# Fitting an antibody to a charged surface of ComE

How does an antibody grip a surface made mostly of charged and polar side chains? Such groups are already well served by water, so a binder that covers them has to offer good partners in return. That was the problem posed by competence protein ComE from Betaproteobacteria, where a helix and its neighbouring loops mixed acidic, basic and amide groups with only a little nonpolar surface.

The target sequence was: MFKLSWLRRTLIGLSCWVICAAASALDINQANEAELDSLKGMGPALSRHVLKARAEEDFKSWADLLQRVSGMGPGKAKQFSAQGLTVNGQTFPEAREPKHHGQQRP

The starting antibody Fv was: VH: QVQLVQSGAEVKKPGASVKVSCKAFGYTDTFYYIHWVRQAPGQGLEWVGWILPYDGDTNYAQKFQGRVTMTRDTSISTAYMELSRLRSDDTAVYYCARRLSGSSHRFIWGQGTMVTVSS VL: DIQMTQSPSSVSASVGDRVTIACRASESVDDWLNWYQQRPGKAPQLLIYAADNLESGVPSRFSGSGSGTDFTLTINSLQPEDFATYYCQQLRGVKWTFGGGTKLEIK

Folding the sequences together gives this model.
Amino acid sequence: MFKLSWLRRTLIGLSCWVICAAASALDINQANEAELDSLKGMGPALSRHVLKARAEEDFKSWADLLQRVSGMGPGKAKQFSAQGLTVNGQTFPEAREPKHHGQQRP
Amino acid sequence: QVQLVQSGAEVKKPGASVKVSCKAFGYTDTFYYIHWVRQAPGQGLEWVGWILPYDGDTNYAQKFQGRVTMTRDTSISTAYMELSRLRSDDTAVYYCARRLSGSSHRFIWGQGTMVTVSS
Amino acid sequence: DIQMTQSPSSVSASVGDRVTIACRASESVDDWLNWYQQRPGKAPQLLIYAADNLESGVPSRFSGSGSGTDFTLTINSLQPEDFATYYCQQLRGVKWTFGGGTKLEIK
Repeated sequence: MFKLSWLRRTLIGLSCWVICAAASALDINQANEAELDSLKGMGPALSRHVLKARAEEDFKSWADLLQRVSGMGPGKAKQFSAQGLTVNGQTFPEAREPKHHGQQRP
Repeated sequence: QVQLVQSGAEVKKPGASVKVSCKAFGYTDTFYYIHWVRQAPGQGLEWVGWILPYDGDTNYAQKFQGRVTMTRDTSISTAYMELSRLRSDDTAVYYCARRLSGSSHRFIWGQGTMVTVSS
Repeated sequence: DIQMTQSPSSVSASVGDRVTIACRASESVDDWLNWYQQRPGKAPQLLIYAADNLESGVPSRFSGSGSGTDFTLTINSLQPEDFATYYCQQLRGVKWTFGGGTKLEIK
């Protein structure tokens, strides 16, 4: 059919390269409005909420970001982290139940 | 990073107003507070207030309530501080300052603007 | 508003001396405290940020310590260029308060 054998070898190498490049970091505490708006799923309303909250204090963690910014849920956090968004250099952790009823709080 | 450049020295008479500008270069995002600080000759540093250029929200130190007005023009990345009903004890160097991106504790300062109020 | 009390208001010292300057906040500011050095006729320069971090280019003879309400700037082995006025600044939240300053003079 096609000459896909050489294309497949090239694409495998390029795919690894592209995946690595797609994970390039953008930190929430350093991002400007345009950089945030470039993230898929980041609408202008959400980016402005993020930036207004950051104006008062940098975000300490993903948990802090989610707590202070309405509209930033775990689903969106995972989505943005996969696009290279970080909080203080950290990717979004897969959330596990940090406590149950009656457990010590951090 | 960001650089802040302020307007030149001003000489005013008592009862007049003065408007000092602070222009941001480089990283000019509107979601950073622009703080204003003054220092009278031989005196300490005194916080005047802040403006958030994004929405124009302000907060003024109580001492300056009713005499200070902070505004901005986001199209030219410039914040303004206007002080009215000037008195001789308003003679000071006026500084603007903005937080550095990626830091909660570090600020970049403008070069200062000398305002002299004399009869 | 958070009040900042800085002491002493002045100190006389000789080159080579160790000097300690104190700053006390009326309520906890955690580590939200900066120190500035101002030489005569010059603008203030950031010296220490977040209580104990030296700004780039600041000599290691300067150190900061403390958290909460009580903070200290220490200068070990004073040099001629260290004779200046020093200010603390609290920046917890969006309102700022400065200490009254400490003038360090040559004995």

Nothing was measured in a laboratory: the structures were predicted, and each effect was judged from the model's assessment of the interface. Antibody residues carry the label VH or VL, unlabelled residues belong to ComE, and numbering is sequential along each chain. Each variant was built on the working design, the best one up to that point, and compared with it.

## 1. VH S103H

The first replacement put histidine at VH S103 in CDR-H3, whose backbone hydrogen-bonded to D58. Predicted binding was essentially unchanged, and serine stayed. The histidine only grazed D58, and the hydrogen bond was gone, which suggested that this bond contributed little on its own.

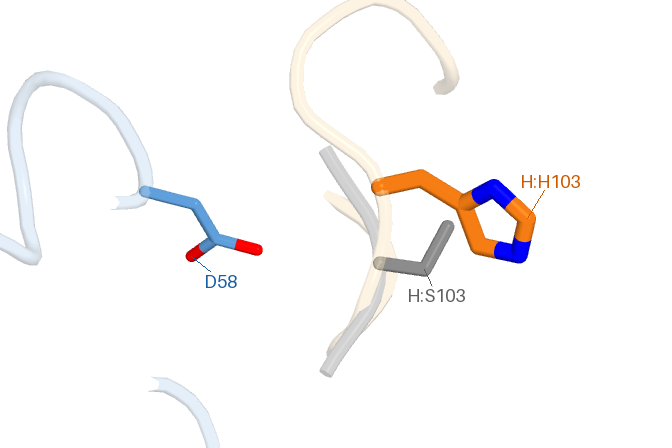
VH S103H beside target D58, with the old side chain in gray, the new one in orange and the target in blue. Here and below, any dashes link polar atoms that lie close in one sampled model; the text follows the consensus of the predictions, so the two can differ.

## 2. VH L52E

VH L52 in CDR-H2, which rested against K52, became glutamate. The calculation disfavored this variant, so leucine remained. The model could not place the antibody reliably, leaving the new contacts unknown. An acid beside lysine looks attractive, but lysine also has a long hydrocarbon stem, and leucine may have suited that part better.

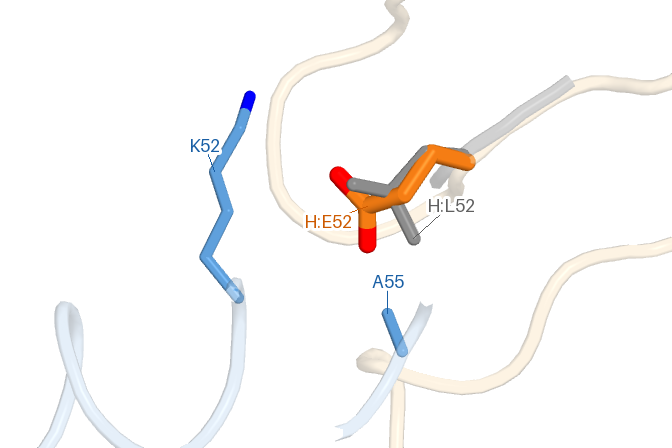
VH L52E laid onto the earlier design's pose, with target K52 and A55.

## 3. VH Y54W

In the same loop, VH Y54 lay against R48 and was enlarged to tryptophan. Predicted binding was reduced, and the replacement was dropped. No dependable arrangement emerged, so a poor fit of the larger ring could only be a guess.

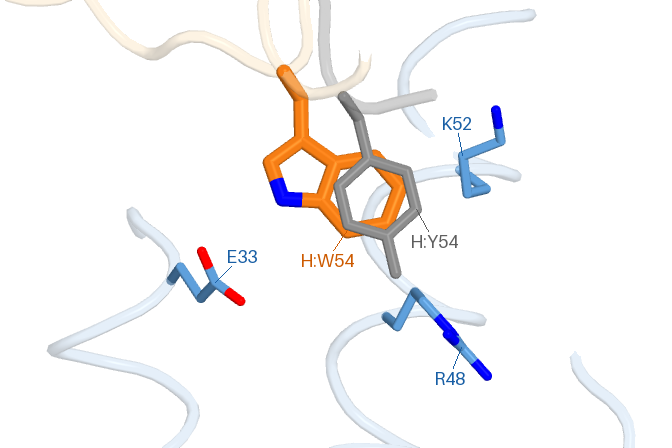
VH Y54W with target E33, R48 and K52.

## 4. VL V94N

VL V94 in CDR-L3 had no consistent contact with ComE and was exchanged for asparagine. Predicted binding improved, and this variant became the working design. The new amide hydrogen-bonded to the backbone of E56, while VH Y33 gained a hydrogen bond to the same glutamate. Valine's side chain cannot form such bonds, so the benefit probably came from giving an idle position a polar group that helped hold E56 between the chains.

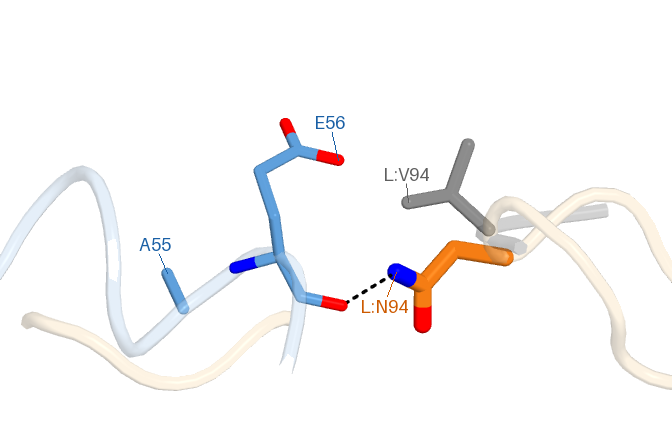
VL V94N with target A55 and E56.

## 5. VH S101V

Next, valine replaced VH S101, a CDR-H3 residue that only brushed N29 and Q30. This was predicted to stabilize the complex, and it joined VL V94N in the working design. The valine settled against Q30, although the backbone hydrogen bond between VH G102 and N29 disappeared. Snug packing apparently outweighed that loss; even a polar residue such as glutamine offers carbon atoms for a nonpolar neighbour to cover.

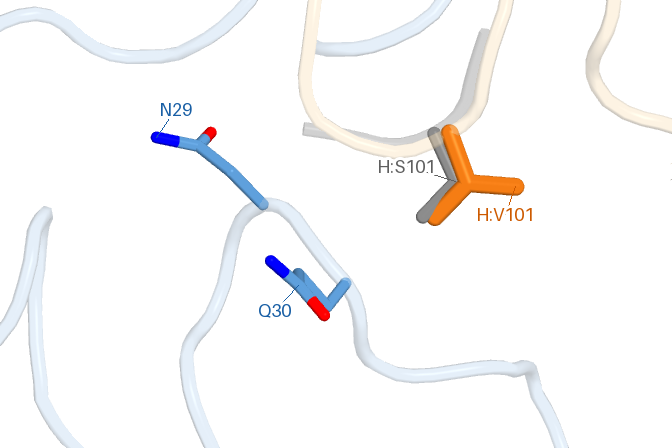
VH S101V with target N29 and Q30.

## 6. VH Y54L

By now VH Y54 both leaned on R48 and hydrogen-bonded to it. Changing it to leucine greatly reduced predicted binding, and tyrosine was retained. The model found no trustworthy placement for the variant. Leucine has neither a ring to lay against arginine nor a hydroxyl, which may have mattered with the surrounding residues as they then stood.

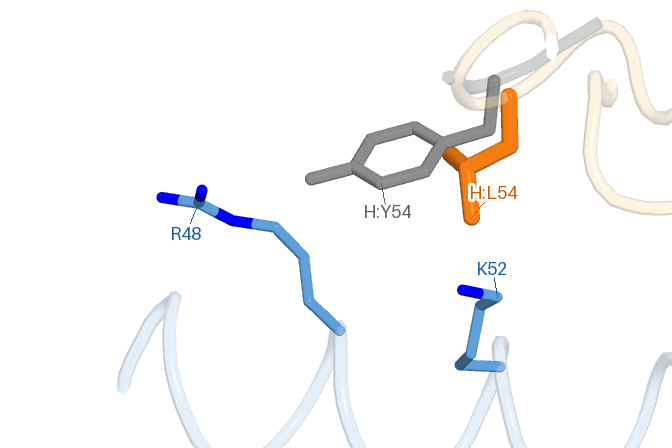
VH Y54L laid onto the earlier design's pose, with target R48 and K52.

## 7. VH Y32W and VH Y33R

Neighbouring CDR-H1 tyrosines changed together. VH Y32, hydrogen-bonded to R54, became tryptophan, and VH Y33, which covered A55 and E56 and hydrogen-bonded to the latter, became arginine. The pair was strongly disfavored by the calculation and was set aside.

Tryptophan touched R54 without the hydrogen bond. Arginine kept the packing, bonded to the backbone of A55 and formed a salt bridge with E56, while VH D29 regained contacts with N32 and the E33 backbone. These plausible contacts did not explain the loss, and neither replacement could be blamed individually.

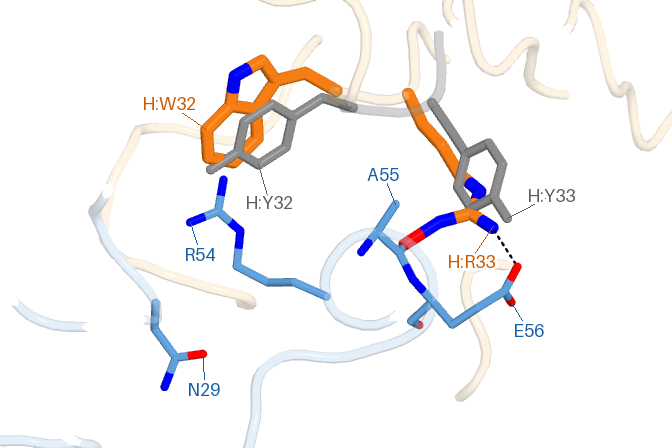
VH Y32W and VH Y33R with target N29, R54, A55 and E56.

## 8. VH Y33L

Here VH Y33, the partner of A55 and E56, was changed alone to leucine. Predicted binding fell sharply, so the working design stood. Leucine scarcely reached A55 and no longer engaged E56. The likely problem was that this shorter, branched side chain could not span both residues.

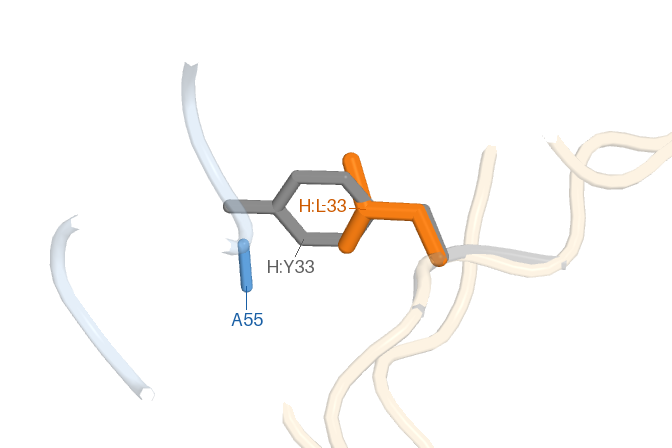
VH Y33L with target A55, the old binder laid onto the new pose.

## 9. VH F31S and VH Y33L

This variant combined leucine at VH Y33, over A55 and E56, with serine at VH F31, whose CDR-H1 ring lay across R48, L51 and K52. Together they were predicted to destabilize the complex severely, and the pair was discarded.

The antibody adopted a different pose. Serine touched N32 and L51, hydrogen-bonded to the E33 backbone and used its own backbone to bond to R54, while leucine rested on A55. Since VH Y33L had been very costly alone, the new contacts seemingly failed to compensate for it.

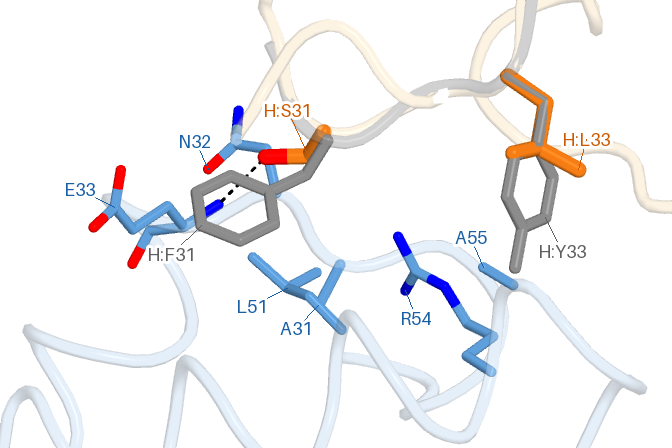
VH F31S and VH Y33L with target A31, N32, E33, L51, R54 and A55, the old binder laid onto the new pose.

## 10. VL G93N

Asparagine took the place of VL G93, a CDR-L3 residue with no lasting target contact. The calculation showed no real preference, and glycine stayed. The asparagine found no steady partner either, presumably because this position, unlike VL N94 next door, was not placed to reach ComE.

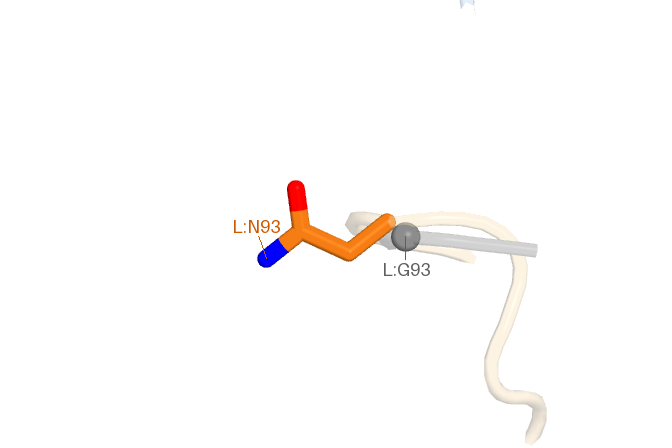
VL G93N, with no target residue near enough to be drawn.

## 11. VH F31S

Serine now replaced VH F31 alone, removing the ring that covered R48, L51 and K52. The result was a large reduction in predicted binding, and phenylalanine remained.

Serine kept contact with L51 and hydrogen-bonded to R54. Around it, VH L52 moved from K52 to A55, VH Y54 bonded to E33, and VH D29 met N32. These gains apparently could not repay the packing lost along the helix, particularly at K52.

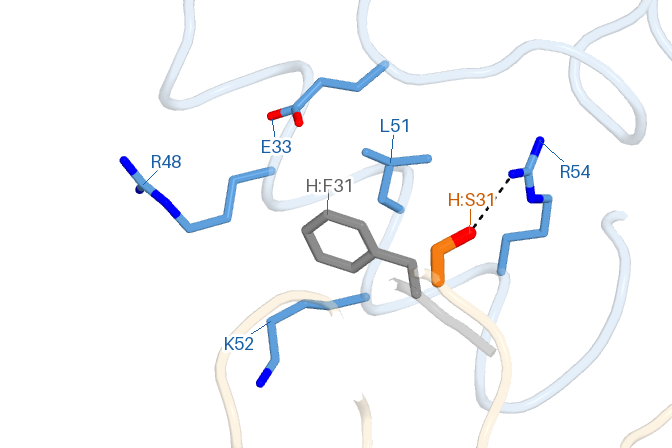
VH F31S with target E33, R48, L51, K52 and R54.

## 12. VH D29H

VH D29 in CDR-H1, then only skimming N32, E33 and R54, became histidine. The calculation heavily disfavored the replacement, and it was not kept. The pose was too uncertain to interpret. One possibility was that aspartate's negative charge complemented R54 even without close contact.

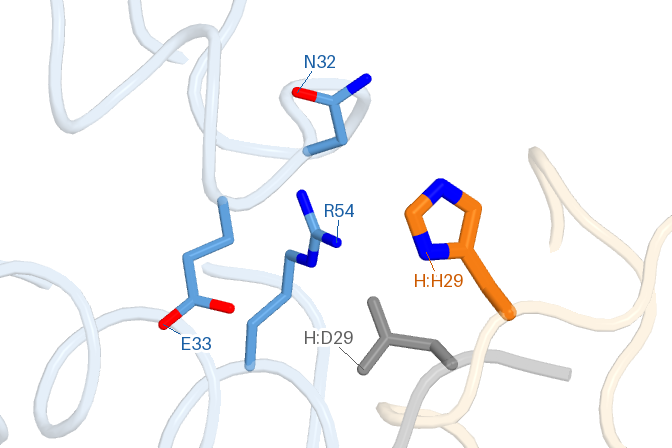
VH D29H with target N32, E33 and R54.

## 13. VH F31S and VH Y54L

Two aromatic residues were replaced at once: VH F31, lying on R48, L51 and K52, by serine, and VH Y54, packed and hydrogen-bonded against R48, by leucine. Predicted binding improved, and both entered the working design, although each alone had been strongly disfavored in the very same background.

Both new residues touched L51, and serine hydrogen-bonded to R54. VH L52 added A55 while keeping K52, VH D57 gained a salt bridge with K52, and VH D29 settled against N32. Removing both rings may have let the loops release R48 and close around L51, K52 and R54. Removing just one perhaps spoiled the old fit while the remaining ring obstructed the new one.

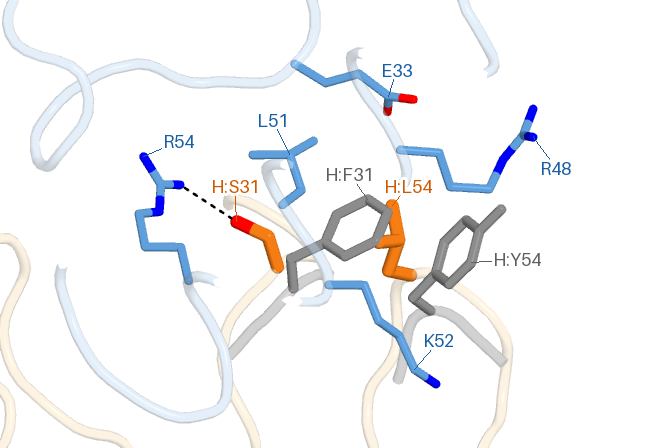
VH F31S and VH Y54L with target E33, R48, L51, K52 and R54.

## 14. VH S31Y

The new VH S31, touching L51 and bonded to R54, was exchanged for tyrosine. This was predicted to destabilize the complex greatly, so serine stayed. No reliable pose was available to show why, but a bulky ring probably no longer fitted the arrangement adopted with VH L54.

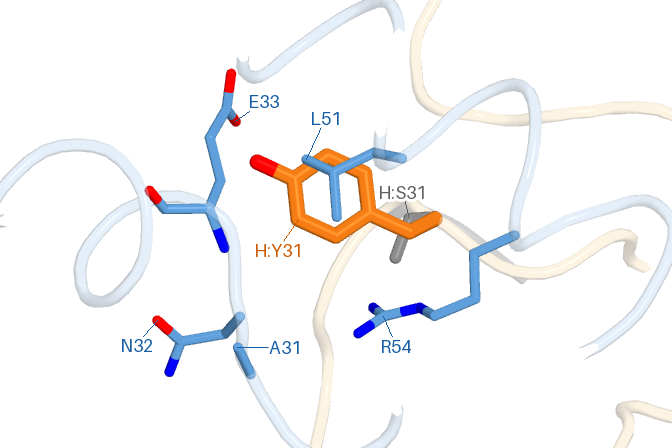
VH S31Y laid onto the earlier design's pose, with target A31, N32, E33, L51 and R54.

## 15. VH D29T

Threonine replaced VH D29, which now rested on N32 and formed a salt bridge with R54. Predicted binding was reduced, and aspartate was retained. Threonine made no consistent target contact, and VH Y32 also lost its hydrogen bond to R54. Taken with the histidine variant, this suggested that a negative charge here helped organize the contacts around that arginine.

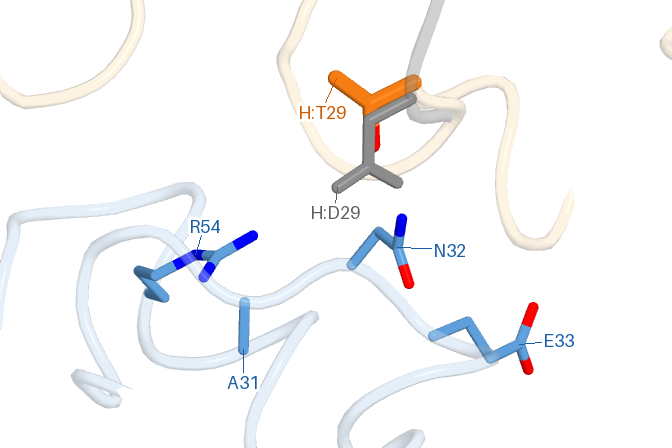
VH D29T with target A31, N32, E33 and R54.

## 16. VH V101Q

VH V101, seated against Q30, was changed to glutamine. The calculation favored the existing valine, which stayed. Glutamine still touched Q30 and added a hydrogen bond to its backbone, but the bonds from VH Y32 to R54 and from the VH S103 backbone to D58 vanished. The longer side chain may have gained its local bond at the expense of the wider fit.

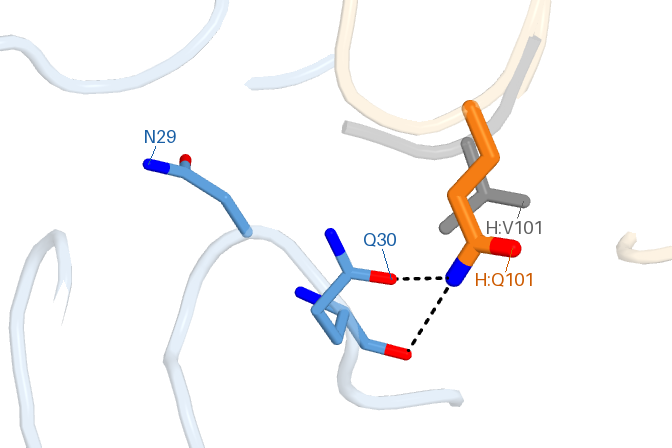
VH V101Q with target N29 and Q30.

## 17. VH Y33M

Methionine was introduced at VH Y33, which still covered A55 and E56 and hydrogen-bonded to E56. Predicted binding stayed about the same, and the working design kept tyrosine. Methionine preserved the packing on both residues without the hydrogen bond, while VH D29 slipped off N32. Reach therefore seemed more important than the ring or hydroxyl, although the shorter leucine had been tested in an earlier background.

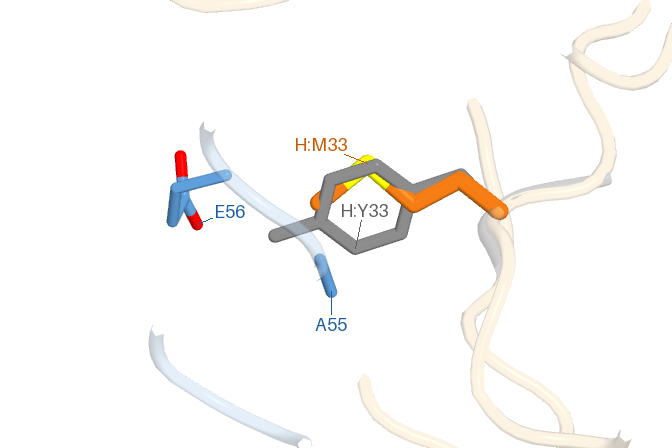
VH Y33M with target A55 and E56.

## 18. VH Y33A and VL W32R

VH Y33, over A55 and E56, was trimmed to alanine, while VL W32 in CDR-L1, lying against E57, became arginine. The combination reduced predicted binding and was not adopted.

Alanine had no steady contact, and arginine formed a salt bridge with D58 and a hydrogen bond with N88. The pose shifted: VH D29 left N32, and VH Y32 lost its bond to R54. VH S31 met N32 and the E33 backbone, and now bonded to R54 through its own backbone instead. Losing aromatic cover from A55 to E57 plausibly let the antibody slide, but the two replacements' effects could not be separated.

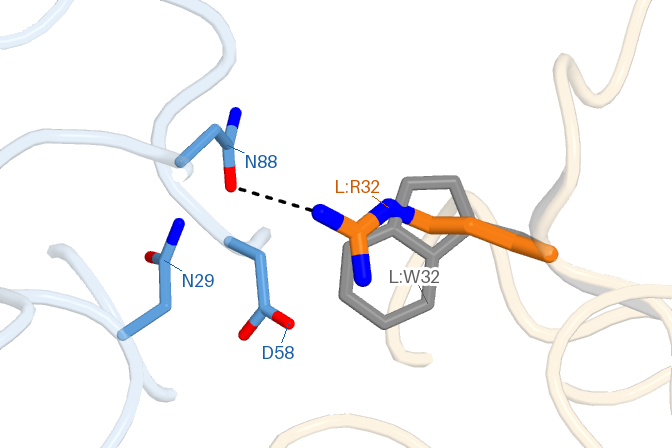
VL W32R with target N29, D58 and N88, the old binder laid onto the new pose.

## The resulting design

The best design overall was variant 13, carrying VL V94N, VH S101V, VH F31S and VH Y54L. Its predicted binding was greatly improved over the start, and its interface was modelled with confidence.

Its sequence was: VH: QVQLVQSGAEVKKPGASVKVSCKAFGYTDTSYYIHWVRQAPGQGLEWVGWILPLDGDTNYAQKFQGRVTMTRDTSISTAYMELSRLRSDDTAVYYCARRLVGSSHRFIWGQGTMVTVSS VL: DIQMTQSPSSVSASVGDRVTIACRASESVDDWLNWYQQRPGKAPQLLIYAADNLESGVPSRFSGSGSGTDFTLTINSLQPEDFATYYCQQLRGNKWTFGGGTKLEIK

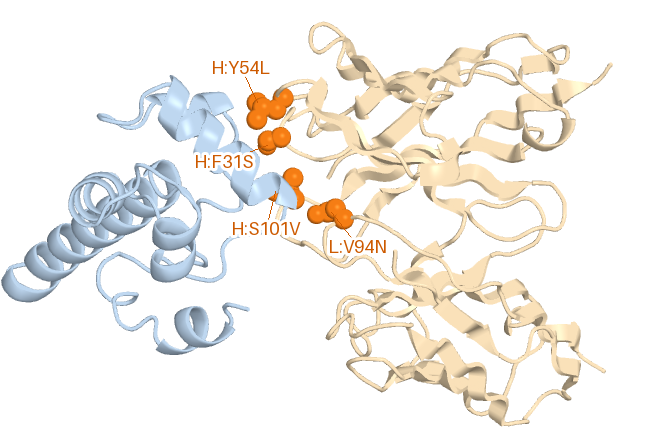
The whole final complex, with ComE in pale blue, the antibody in pale orange and side chains that differ from the start as orange spheres.

## What ComE asked of a binder

The predictions favored matched charges supported by close packing. R54 was held by an acid at VH 29 and hydroxyl groups at VH 31 and VH 32. K52 paired with VH D55 and VH D57 while VH L52 lay alongside it, and D58 paired with VH R99. Over L51, the preferred combination was a small serine at VH 31 with leucine at VH 54, provided they arrived together.

Elsewhere, the calculation favored a side chain at VH 33 long enough to cover A55 and E56, either tyrosine or methionine. It also preferred a compact nonpolar residue at VH 101 against Q30 and an amide at VL 94 for the E56 backbone. VL W32 covered E57, though its contribution was never isolated.

The choices to avoid, on these predictions, were removing the acid at VH 29, putting one at VH 52, shortening VH 33, lengthening VH 101 to glutamine, and changing only one of the coupled positions VH 31 and VH 54. An added hydrogen bond or salt bridge was no guarantee of better predicted binding, which seemed to depend on how the surrounding loops fitted as a whole.